# Nanobody design against a NinX family phage protein

The target was a NinX family phage protein from Ralstonia solanacearum, or possibly one domain of it. Its site consisted mostly of strands and loops, with a few helical residues, and mixed charged side chains with nonpolar ones.

Target sequence: RLPDHYWERRVKVAELQGALLDYWVVRAQGDEPAYIWQNGARCASRNGIPVRYSSDWAQGGPLIESGLITLLYLPIDERGKLGTWEASFSDETGFEATNPLVAAMRAYVASAFGPEVPDETPAFSASAKRGIGKR

The starting binder was a 118-residue nanobody: EVQLVESGGGLVQAGGSLRLSCAASGSLSSKPSTRWYRQAPGKQRELVASILADGVALYVDSVKGRFTISRDNAENTLYLQMNSLKPEDTAVYYCWDYPGLLSGIEYWGQGTQVTVSS

Computed backbone of the complex, before any changes:
Amino acid sequence: RLPDHYWERRVKVAELQGALLDYWVVRAQGDEPAYIWQNGARCASRNGIPVRYSSDWAQGGPLIESGLITLLYLPIDERGKLGTWEASFSDETGFEATNPLVAAMRAYVASAFGPEVPDETPAFSASAKRGIGKR
Amino acid sequence: EVQLVESGGGLVQAGGSLRLSCAASGSLSSKPSTRWYRQAPGKQRELVASILADGVALYVDSVKGRFTISRDNAENTLYLQMNSLKPEDTAVYYCWDYPGLLSGIEYWGQGTQVTVSS
């Protein structure tokens, strides 16, 4: 009865960033993530240990290899000093970001779950969403 | 199938403003980024601005602070607000759609002329 009144909101993987992106990277590895506070900011954790897959090459780099993620630099200006990175898995549509780890981790999450994932907050809880999105 | 139609170009005095629109006939929801390019007479087509799926906007140095790219996903429309226009901004402006590595197919609009008189 009550489940019929609750809706799972979904978010686009292309928009995931920061702790929320790292949260879903933990899930894509088959583990249960949680959020913790570190230095006044929300951080994803894996088995109680803070993780920063999308901002730390030592953490995210191995997942590029194991996830078979294709990564391509897309220069914007003729000199190639300004550009973006596109990441993809298999021959699926890619994920573009200014940071290559962010692009790659979005592709990694999408390889496990497709282009959208559940919002980790209940569908009727806007304050939980705002708390997750803070830096 | 995606068709892109630019509009909003015209003749304007230096220092003036124009707002370009690019209406897309197909869905923009799967696209990693959309962009504005321009081509002045005798020059190669150059990027002006890009907006990524997450809303991040990028600009070439020559237009930073003067141009603003935006996207309305509900209207399936890309915009370029151009302020403080200069004669060197005179060009045909194109919107461009990059569907990602897999398709290899990019879509271009027909272009809209912007002419800035001194």
């Amino acid at each position: 009865r009550l489940p019929d009144h609750y809706w799972e909101r979904r978010v686009k993987v292309a928009e995931l960033q920061g702790a929320l992106l790292d949260y879903w990277v933990v899930r894509a590895q088959g583990d249960e993530p949680a959020y913790i506070w570190q230095n006044g900011a929300r951080c994803a954790s894996r088995n109680g240990i803070p993780v920063r897959y999308s901002s730390d090459w030592a953490q995210g780099g191995p997942l590029i290899e194991s996830g078979l993620i294709t990564l391509l630099y897309l220069p914007i200006d003729e000199r190639g000093k300004l550009g973006t990175w596109e990441a993809s898995f298999s021959d699926e549509t890619g994920f573009e970001a200014t940071n290559p780890l962010v692009a790659a981790m979005r592709a990694y999450v999408a390889s496990a779950f497709g282009p959208e994932v559940p919002d980790e907050t209940p569908a009727f809880s806007a304050s939980a969403k705002r708390g997750i999105g803070k830096r | 199938e995606v068709q892109l139609v630019e509009s909003g170009g015209g003749l304007v005095q230096a220092g003036g403003s124009l707002r370009l629109s690019c209406a897309a006939s197909g869905s923009l929801s799967s696209k990693p980024s959309t962009r504005w390019y321009r081509q002045a007479p005798g020059k190669q087509r150059e990027l002006v601005a890009s907006i990524l799926a997450d809303g991040v906007a990028l600009y070439v140095d020559s237009v930073k602070g003067r141009f603003t790219i935006s996207r309305d996903n509900a209207e399936n429309t890309l915009y370029l607000q151009m302020n403080s226009l200069k004669p060197e901004d005179t060009a045909v402006y194109y919107c461009w759609d990059y569907p990602g590595l897999l398709s290899g197919i990019e879509y271009w609009g027909q272009g809209t002329q912007v002419t800035v008189s001194s």

Numbering runs sequentially along each chain and follows no antibody scheme. All structures and outcomes here were computed, and none was verified by experiment. A script chose the swaps, and each mutant was built on, and compared with, the best design so far.

## CDR1 and CDR3

The first mutant put arginine in place of Lys31, arginine in place of Leu101 and tyrosine in place of Leu102. The old residues had no assignable contacts, since the starting binder could not be placed reliably. The effect on binding was a probable improvement, and the swaps were kept.

Arg101 lay against target Leu72 and hydrogen-bonded through its backbone to target Glu86, while Tyr102 rested on target Ser90 and Asp91. Arg31 found no lasting partner, so the CDR3 pair may have mattered more, though no swap was isolated.

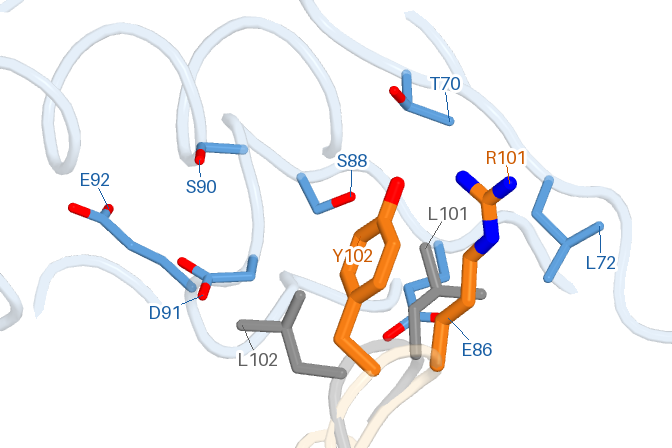
Arginine in place of Leu101 and tyrosine in place of Leu102 near target Leu72, Glu86 and Asp91, with old side chains gray, new ones orange and target residues blue. Each close-up shows one of several predicted models, with close polar atoms joined by dashes; a bond that most other predictions lack is treated as absent in the text.

Next came histidine in place of Pro32, which lay against target Thr93 and Glu96, and threonine in place of Val56, which grazed target Thr98. Per the model, the pair probably boosted affinity, and both were carried forward.

His32 hydrogen-bonded to target Glu86, which proline cannot do, while Thr56 still only grazed its neighbor. Binder Arg31 settled along target Thr93 to Phe95. These gains may have outweighed the bonds lost from binder Arg35 and Tyr98 to target Glu96 and Glu86.

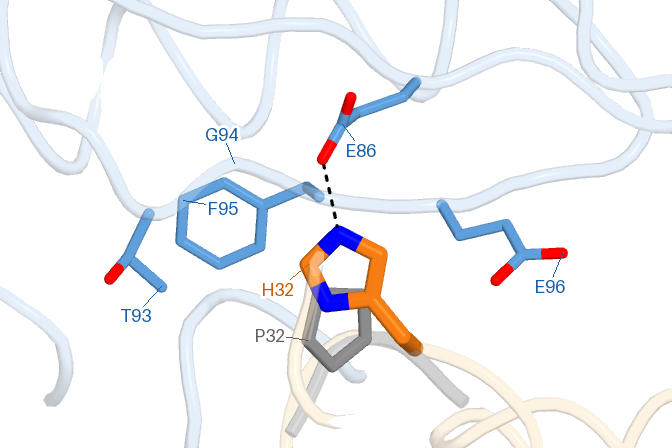
Histidine in place of Pro32, near target Glu86, Gly94 and Glu96.

Another mutant had tyrosine in place of Arg31 and histidine in place of Arg101. Arg31 had hydrogen-bonded to the backbone of target Thr93, and Arg101 had formed a salt bridge with target Glu86. Predicted binding came out weaker than for the best design so far.

Tyr31 reached target Pro115 but lost the Thr93 bond, and His101 made a hydrogen bond instead of the salt bridge. Arginine's reach and charge plausibly suited this acidic region better.

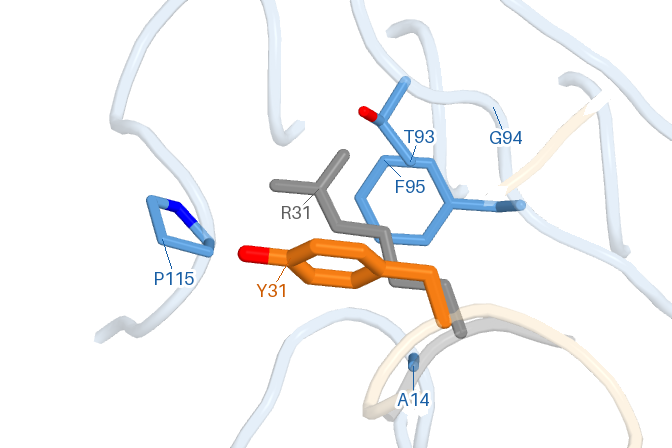
Tyrosine in place of Arg31, near target Thr93, Phe95 and Pro115.

Aspartate in place of Ser30, which brushed target Ala14, was paired with valine in place of His32, which bonded to target Glu86. What this did to the binder was lower its predicted affinity.

Asp30 only skimmed target Lys12 and Ala14. Val32 still touched target Glu86 but could not hydrogen-bond to it, a possible cause of the decline. Binder Asp61 also came near the like charge of target Asp77.

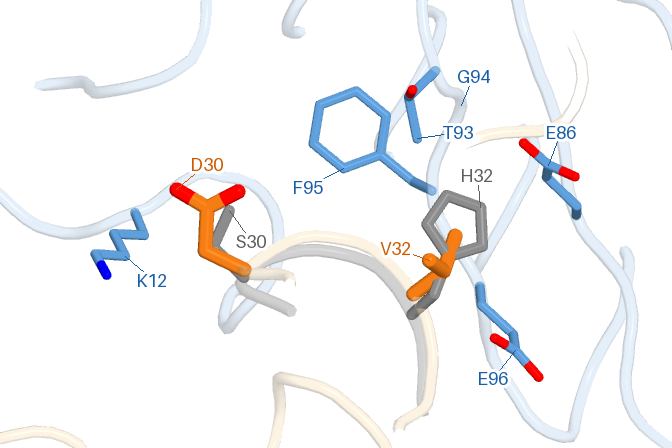
Valine in place of His32 and aspartate in place of Ser30, near target Lys12, Glu86 and Glu96.

## CDR2 and the base of CDR3

Valine went in place of Leu52, which sat against target Thr84, Glu96 and Ala97, and serine in place of Asp54, which formed a salt bridge with target Arg106. This binder was a far weaker predicted hit than the best design so far.

Val52 retained only target Glu96, and Ser54 hardly reached target Arg106. The smaller side chains probably gave up both nonpolar contact and charge pairing.

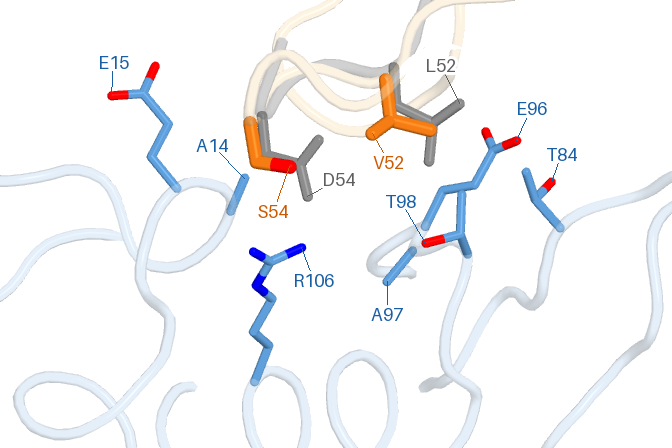
Valine in place of Leu52 and serine in place of Asp54, near target Glu96, Ala97 and Arg106.

The next mutant carried arginine in place of Tyr98, by then only brushing target Leu74 and Glu96, and glutamate in place of Pro99, which had no stable contact. In modelled binding, the pair made the binder superior to the best design so far, and both stayed.

Arg98 formed a salt bridge with target Glu86, while binder His32 let go of that residue. Glu99 found no partner. The new charge pair was the likeliest explanation, although removing proline may also have changed the loop.

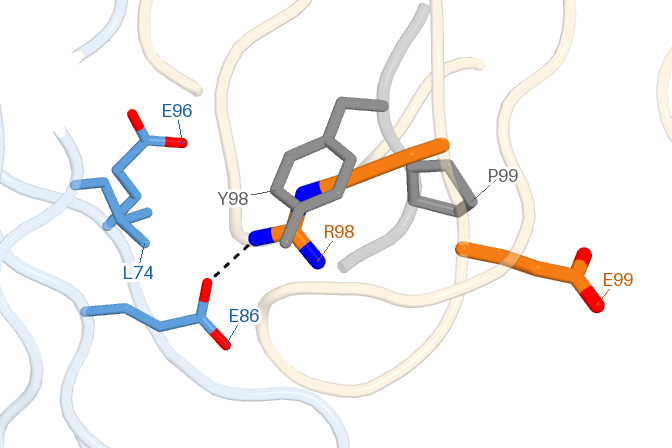
Arginine in place of Tyr98 and glutamate in place of Pro99, near target Leu74, Glu86 and Glu96.

Phenylalanine was tried in place of Leu52, which lay on target Glu96 and Ala97, with leucine in place of Asp54, the partner of target Arg106. The result was a probable large impairment.

The binder adopted a different pose, with Phe52 on target Glu92 and Ala112 to Gly114, and Leu54 on target Trp24, Phe113 and Pro118. An oilier loop without its salt bridge may have favored another surface.

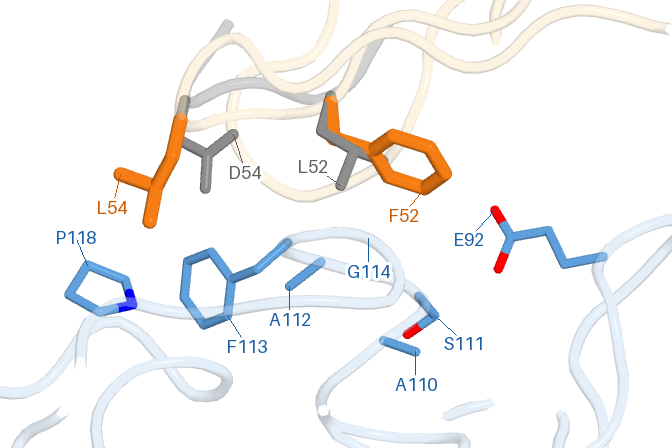
Phenylalanine in place of Leu52 and leucine in place of Asp54 near target Glu92, Phe113 and Pro118, with the earlier binder overlaid on the mutant's pose.

Glutamine in place of Asp54, again paired with target Arg106, came with tryptophan in place of Tyr59, which grazed target Leu82. According to the model, these swaps probably lowered affinity sharply.

The mutant could not be placed reliably, leaving no contacts to interpret. Either the lost negative charge or the bulkier ring could have been responsible.

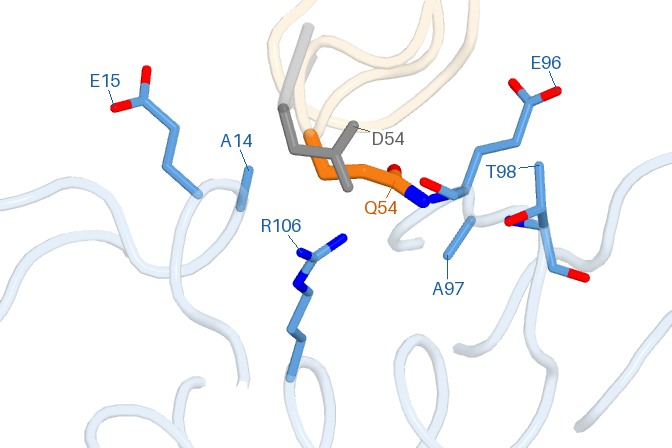
Glutamine in place of Asp54, overlaid on the earlier design's pose near target Glu15, Thr98 and Arg106.

## The rim and the loops across the target's strands

Aspartate in place of Ser30 returned, now with arginine in place of Ser103. Ser30 had brushed target Ala14, and Ser103 had no lasting contact. Computed binding came out stronger than for the best design so far, and both swaps were retained.

Asp30 merely skimmed target Lys12 and Ala14, and Arg103 engaged nothing steadily. The backbone of binder Leu47 gained a hydrogen bond to target Glu78, but the swapped residues' own contacts did not explain the gain.

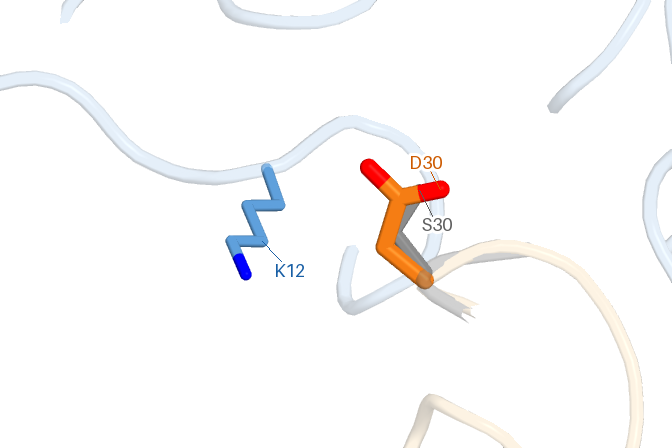
Aspartate in place of Ser30, near target Lys12.

Phenylalanine in place of Leu52 was then combined with valine in place of Arg101. Leu52 had touched target Glu96 and Ala97, while Arg101 by now lay along target Asp91 and Glu92 and bonded to the backbone of target Ser90. The effect on this binder was a steep fall in predicted affinity.

Val101 lost those contacts and only grazed target Glu86 and Gly94. Phe52 added target Thr84 and Thr98, but binder Asp54 sat less snugly against target Arg106. The missing arginine, crowding by the ring, or both may have outweighed a new salt bridge from binder Asp30 to target Lys12.

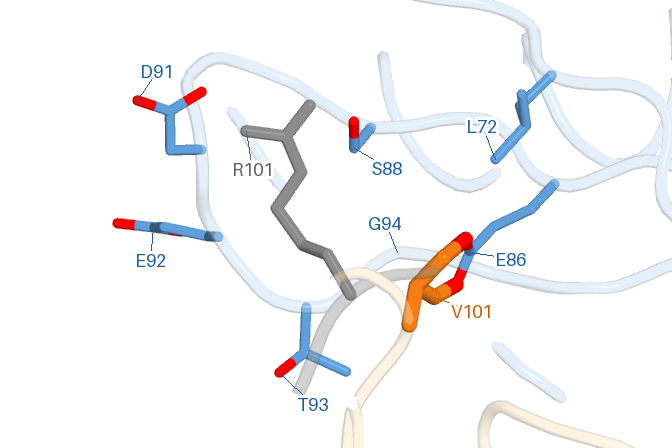
Valine in place of Arg101, near target Glu86, Asp91 and Glu92.

One mutant put threonine in place of Arg31, valine in place of Tyr59 and arginine in place of Tyr102. Arg31 had run along target Thr93 to Phe95, Tyr59 had grazed target Leu82, and Tyr102 had come to rest on target Leu72 and Leu74. This binder was a much weaker predicted hit than the best design so far.

Thr31 lost target Thr93 and Gly94, and Val59 remained marginal. Arg102 left the leucines for a salt bridge with target Glu86. That bridge apparently could not offset the losses, which extended to contacts made by binder Arg35 and Leu47.

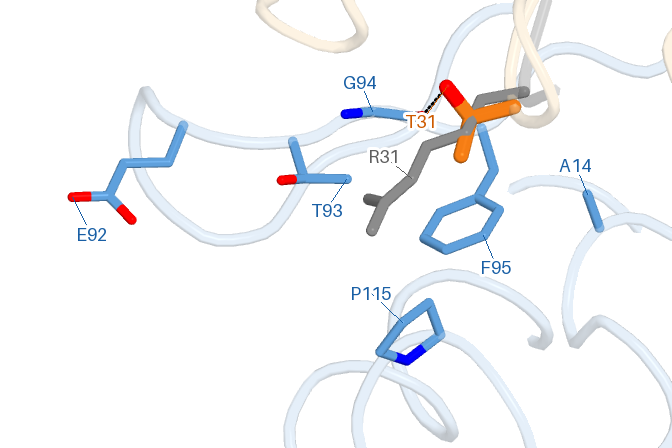
Threonine in place of Arg31, near target Thr93, Gly94 and Phe95.

The next had threonine in place of His32, lysine in place of Leu58 and tyrosine in place of Gly100. His32 had rested on target Glu96 and Leu58 on target Thr98, while Gly100 had brushed target Thr93. In predicted binding, the swaps made the binder far inferior to the best design so far.

No dependable pose emerged, so contacts offered no explanation. Losing a flexible glycine or placing charge at a nonpolar contact could each have contributed.

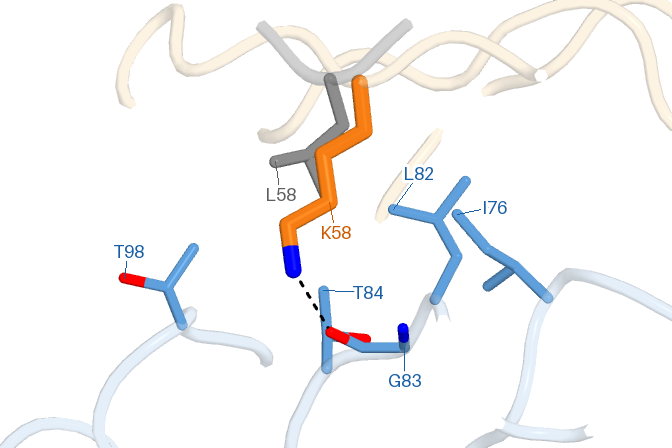
Lysine in place of Leu58, near target Leu82, Thr84 and Thr98.

Aspartate went in place of Tyr59, at the edge of target Leu82, and serine in place of Tyr102, which covered target Leu72 and Leu74. For binding to the target, this was a probable large impairment.

Ser102 kept the backbone hydrogen bond to target Glu86 but reached neither leucine, suggesting that the ring had mattered. Asp59 stayed peripheral, while binder Leu47 lost target Asp77 and Glu78, and binder Leu58 lost target Thr98.

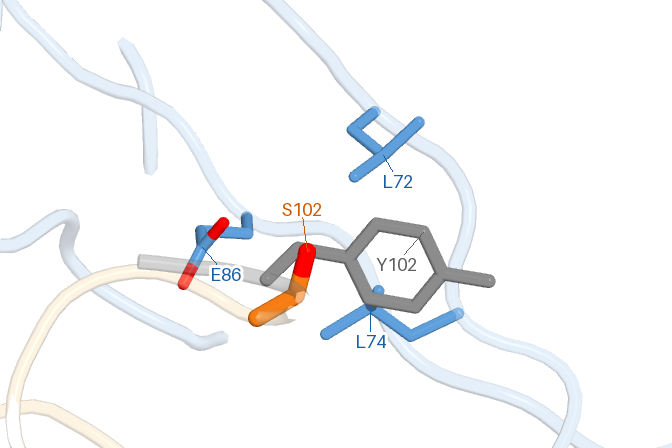
Serine in place of Tyr102, near target Leu72, Leu74 and Glu86.

Tyrosine in place of Asp54, the salt-bridge partner of target Arg106, accompanied leucine in place of Tyr59, which skimmed target Leu82. Per the model, the pair probably cut affinity greatly.

Tyr54 still lay against target Arg106 but formed no salt bridge, so contact alone seemed a poor substitute for charge. Leu59 remained marginal, and binder Leu47 again lost target Asp77 and Glu78.

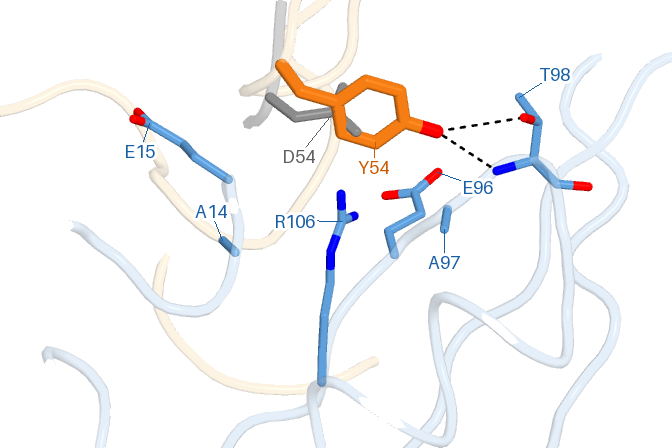
Tyrosine in place of Asp54, near target Glu15, Thr98 and Arg106.

## Around target Ile76

Leucine was tried in place of Arg35, which leaned on target Ile76, with tryptophan in place of Tyr102, which lay over target Leu72 and Leu74. Modelled binding came out far weaker than for the best design so far.

The complex was too uncertain to read contacts from. Tryptophan may have been too large, or leucine may have lacked arginine's reach and charge.

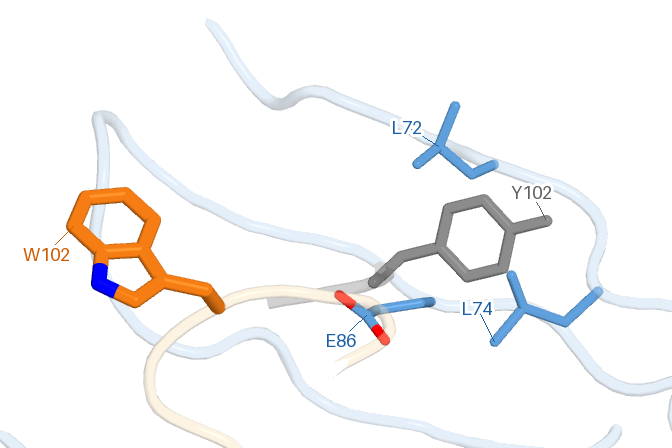
Tryptophan in place of Tyr102, overlaid on the earlier design's pose near target Leu72, Leu74 and Glu86.

Histidine in place of Arg35, the neighbor of target Ile76, was paired with glutamate in place of Tyr59, which brushed target Leu82. What the pair did was greatly reduce the binder's expected affinity.

Both new residues kept the old contacts, so these explained little. Elsewhere, binder Arg101 lost target Ser90 and Asp91, and binder Leu47 lost its bond to target Glu78. A more negative binder may have suited this acidic site poorly.

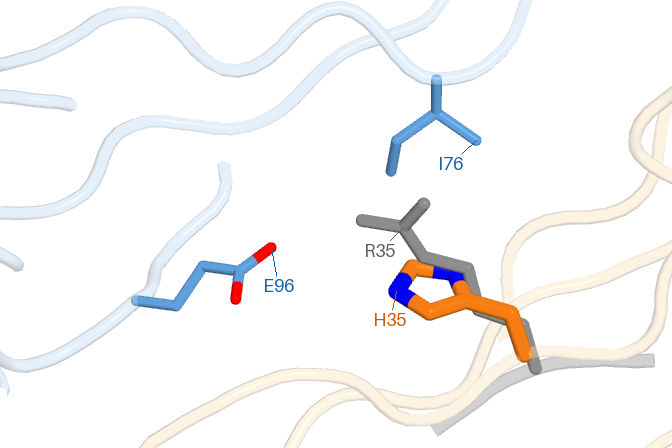
Histidine in place of Arg35, near target Ile76 and Glu96.

Lysine went in place of Arg31, which bonded to the backbone of target Thr93, and glycine in place of Arg35, which touched target Ile76. The binder was a far weaker computed hit than the best design so far.

Lys31 stayed against target Thr93 and Phe95 without that hydrogen bond, and Gly35 had no lasting contact. Binder Arg98 also lost its salt bridge to target Glu86, and binder Tyr102 slipped off target Leu74. The disturbance seemed to spread into CDR3, despite new hydrogen bonds from binder His32 and Tyr37.

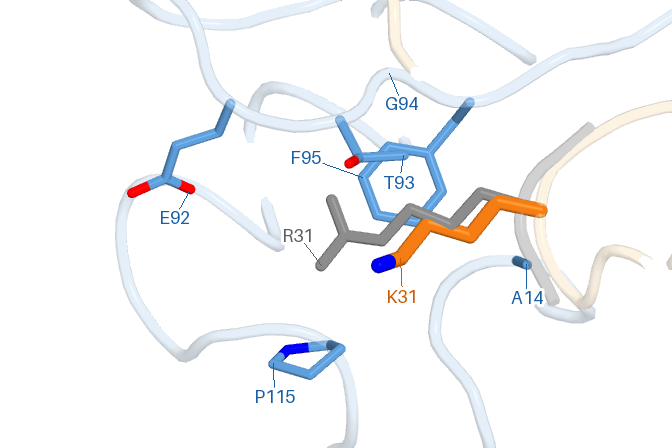
Lysine in place of Arg31, near target Thr93, Gly94 and Phe95.

## The whole interface

The best design overall was the mutant that added Asp30 and Arg103 to the previously retained Arg31, His32, Thr56, Arg98, Glu99, Arg101 and Tyr102. It was predicted to bind far better than the start, with a confidently modelled interface.

Final sequence: EVQLVESGGGLVQAGGSLRLSCAASGSLSDRHSTRWYRQAPGKQRELVASILADGTALYVDSVKGRFTISRDNAENTLYLQMNSLKPEDTAVYYCWDREGRYRGIEYWGQGTQVTVSS

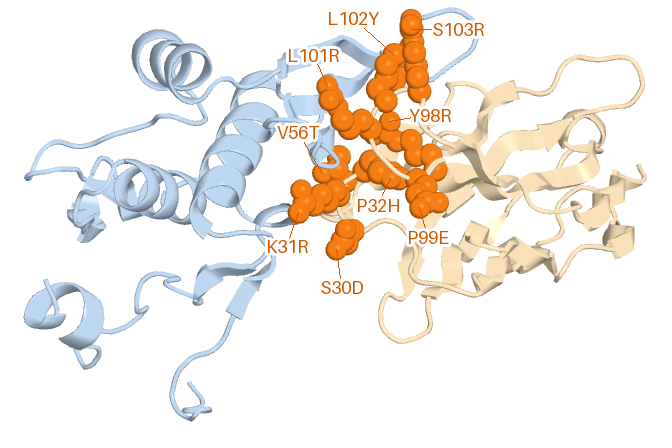
The final complex, with the target pale blue, the binder pale orange and side chains that differ from the start as orange spheres.

Every mutant combined swaps, so preferences at single positions remained inferences. The predictions favored arginines facing the target's acids and backbone: binder Arg31 along target Thr93 to Phe95, binder Arg98 at target Glu86, and binder Arg101 along target Ser90 to Glu92. They favored the opposite charge at binder Asp54, facing target Arg106. Target Glu96 was held by binder His32, Ser33 and the backbone of Arg31.

For close packing, the predictions favored binder Tyr102 over target Leu72 and Leu74, and the long side chain of binder Arg35 against target Ile76. Binder leucines completed the surface, with Leu47 along target Ile76 to Glu78, Leu52 on target Glu96 and Ala97, and Leu58 on target Thr98.

The predictions disfavored binders that neutralized Asp54, shrank or enlarged Leu52, or replaced Arg31, Arg35, Arg101, His32 or Tyr102. Mutants lacking Tyr59 also fared poorly, although each changed a better-connected residue as well. Overall, they favored complementary charges beside snug nonpolar contacts, with neither traded away for the other.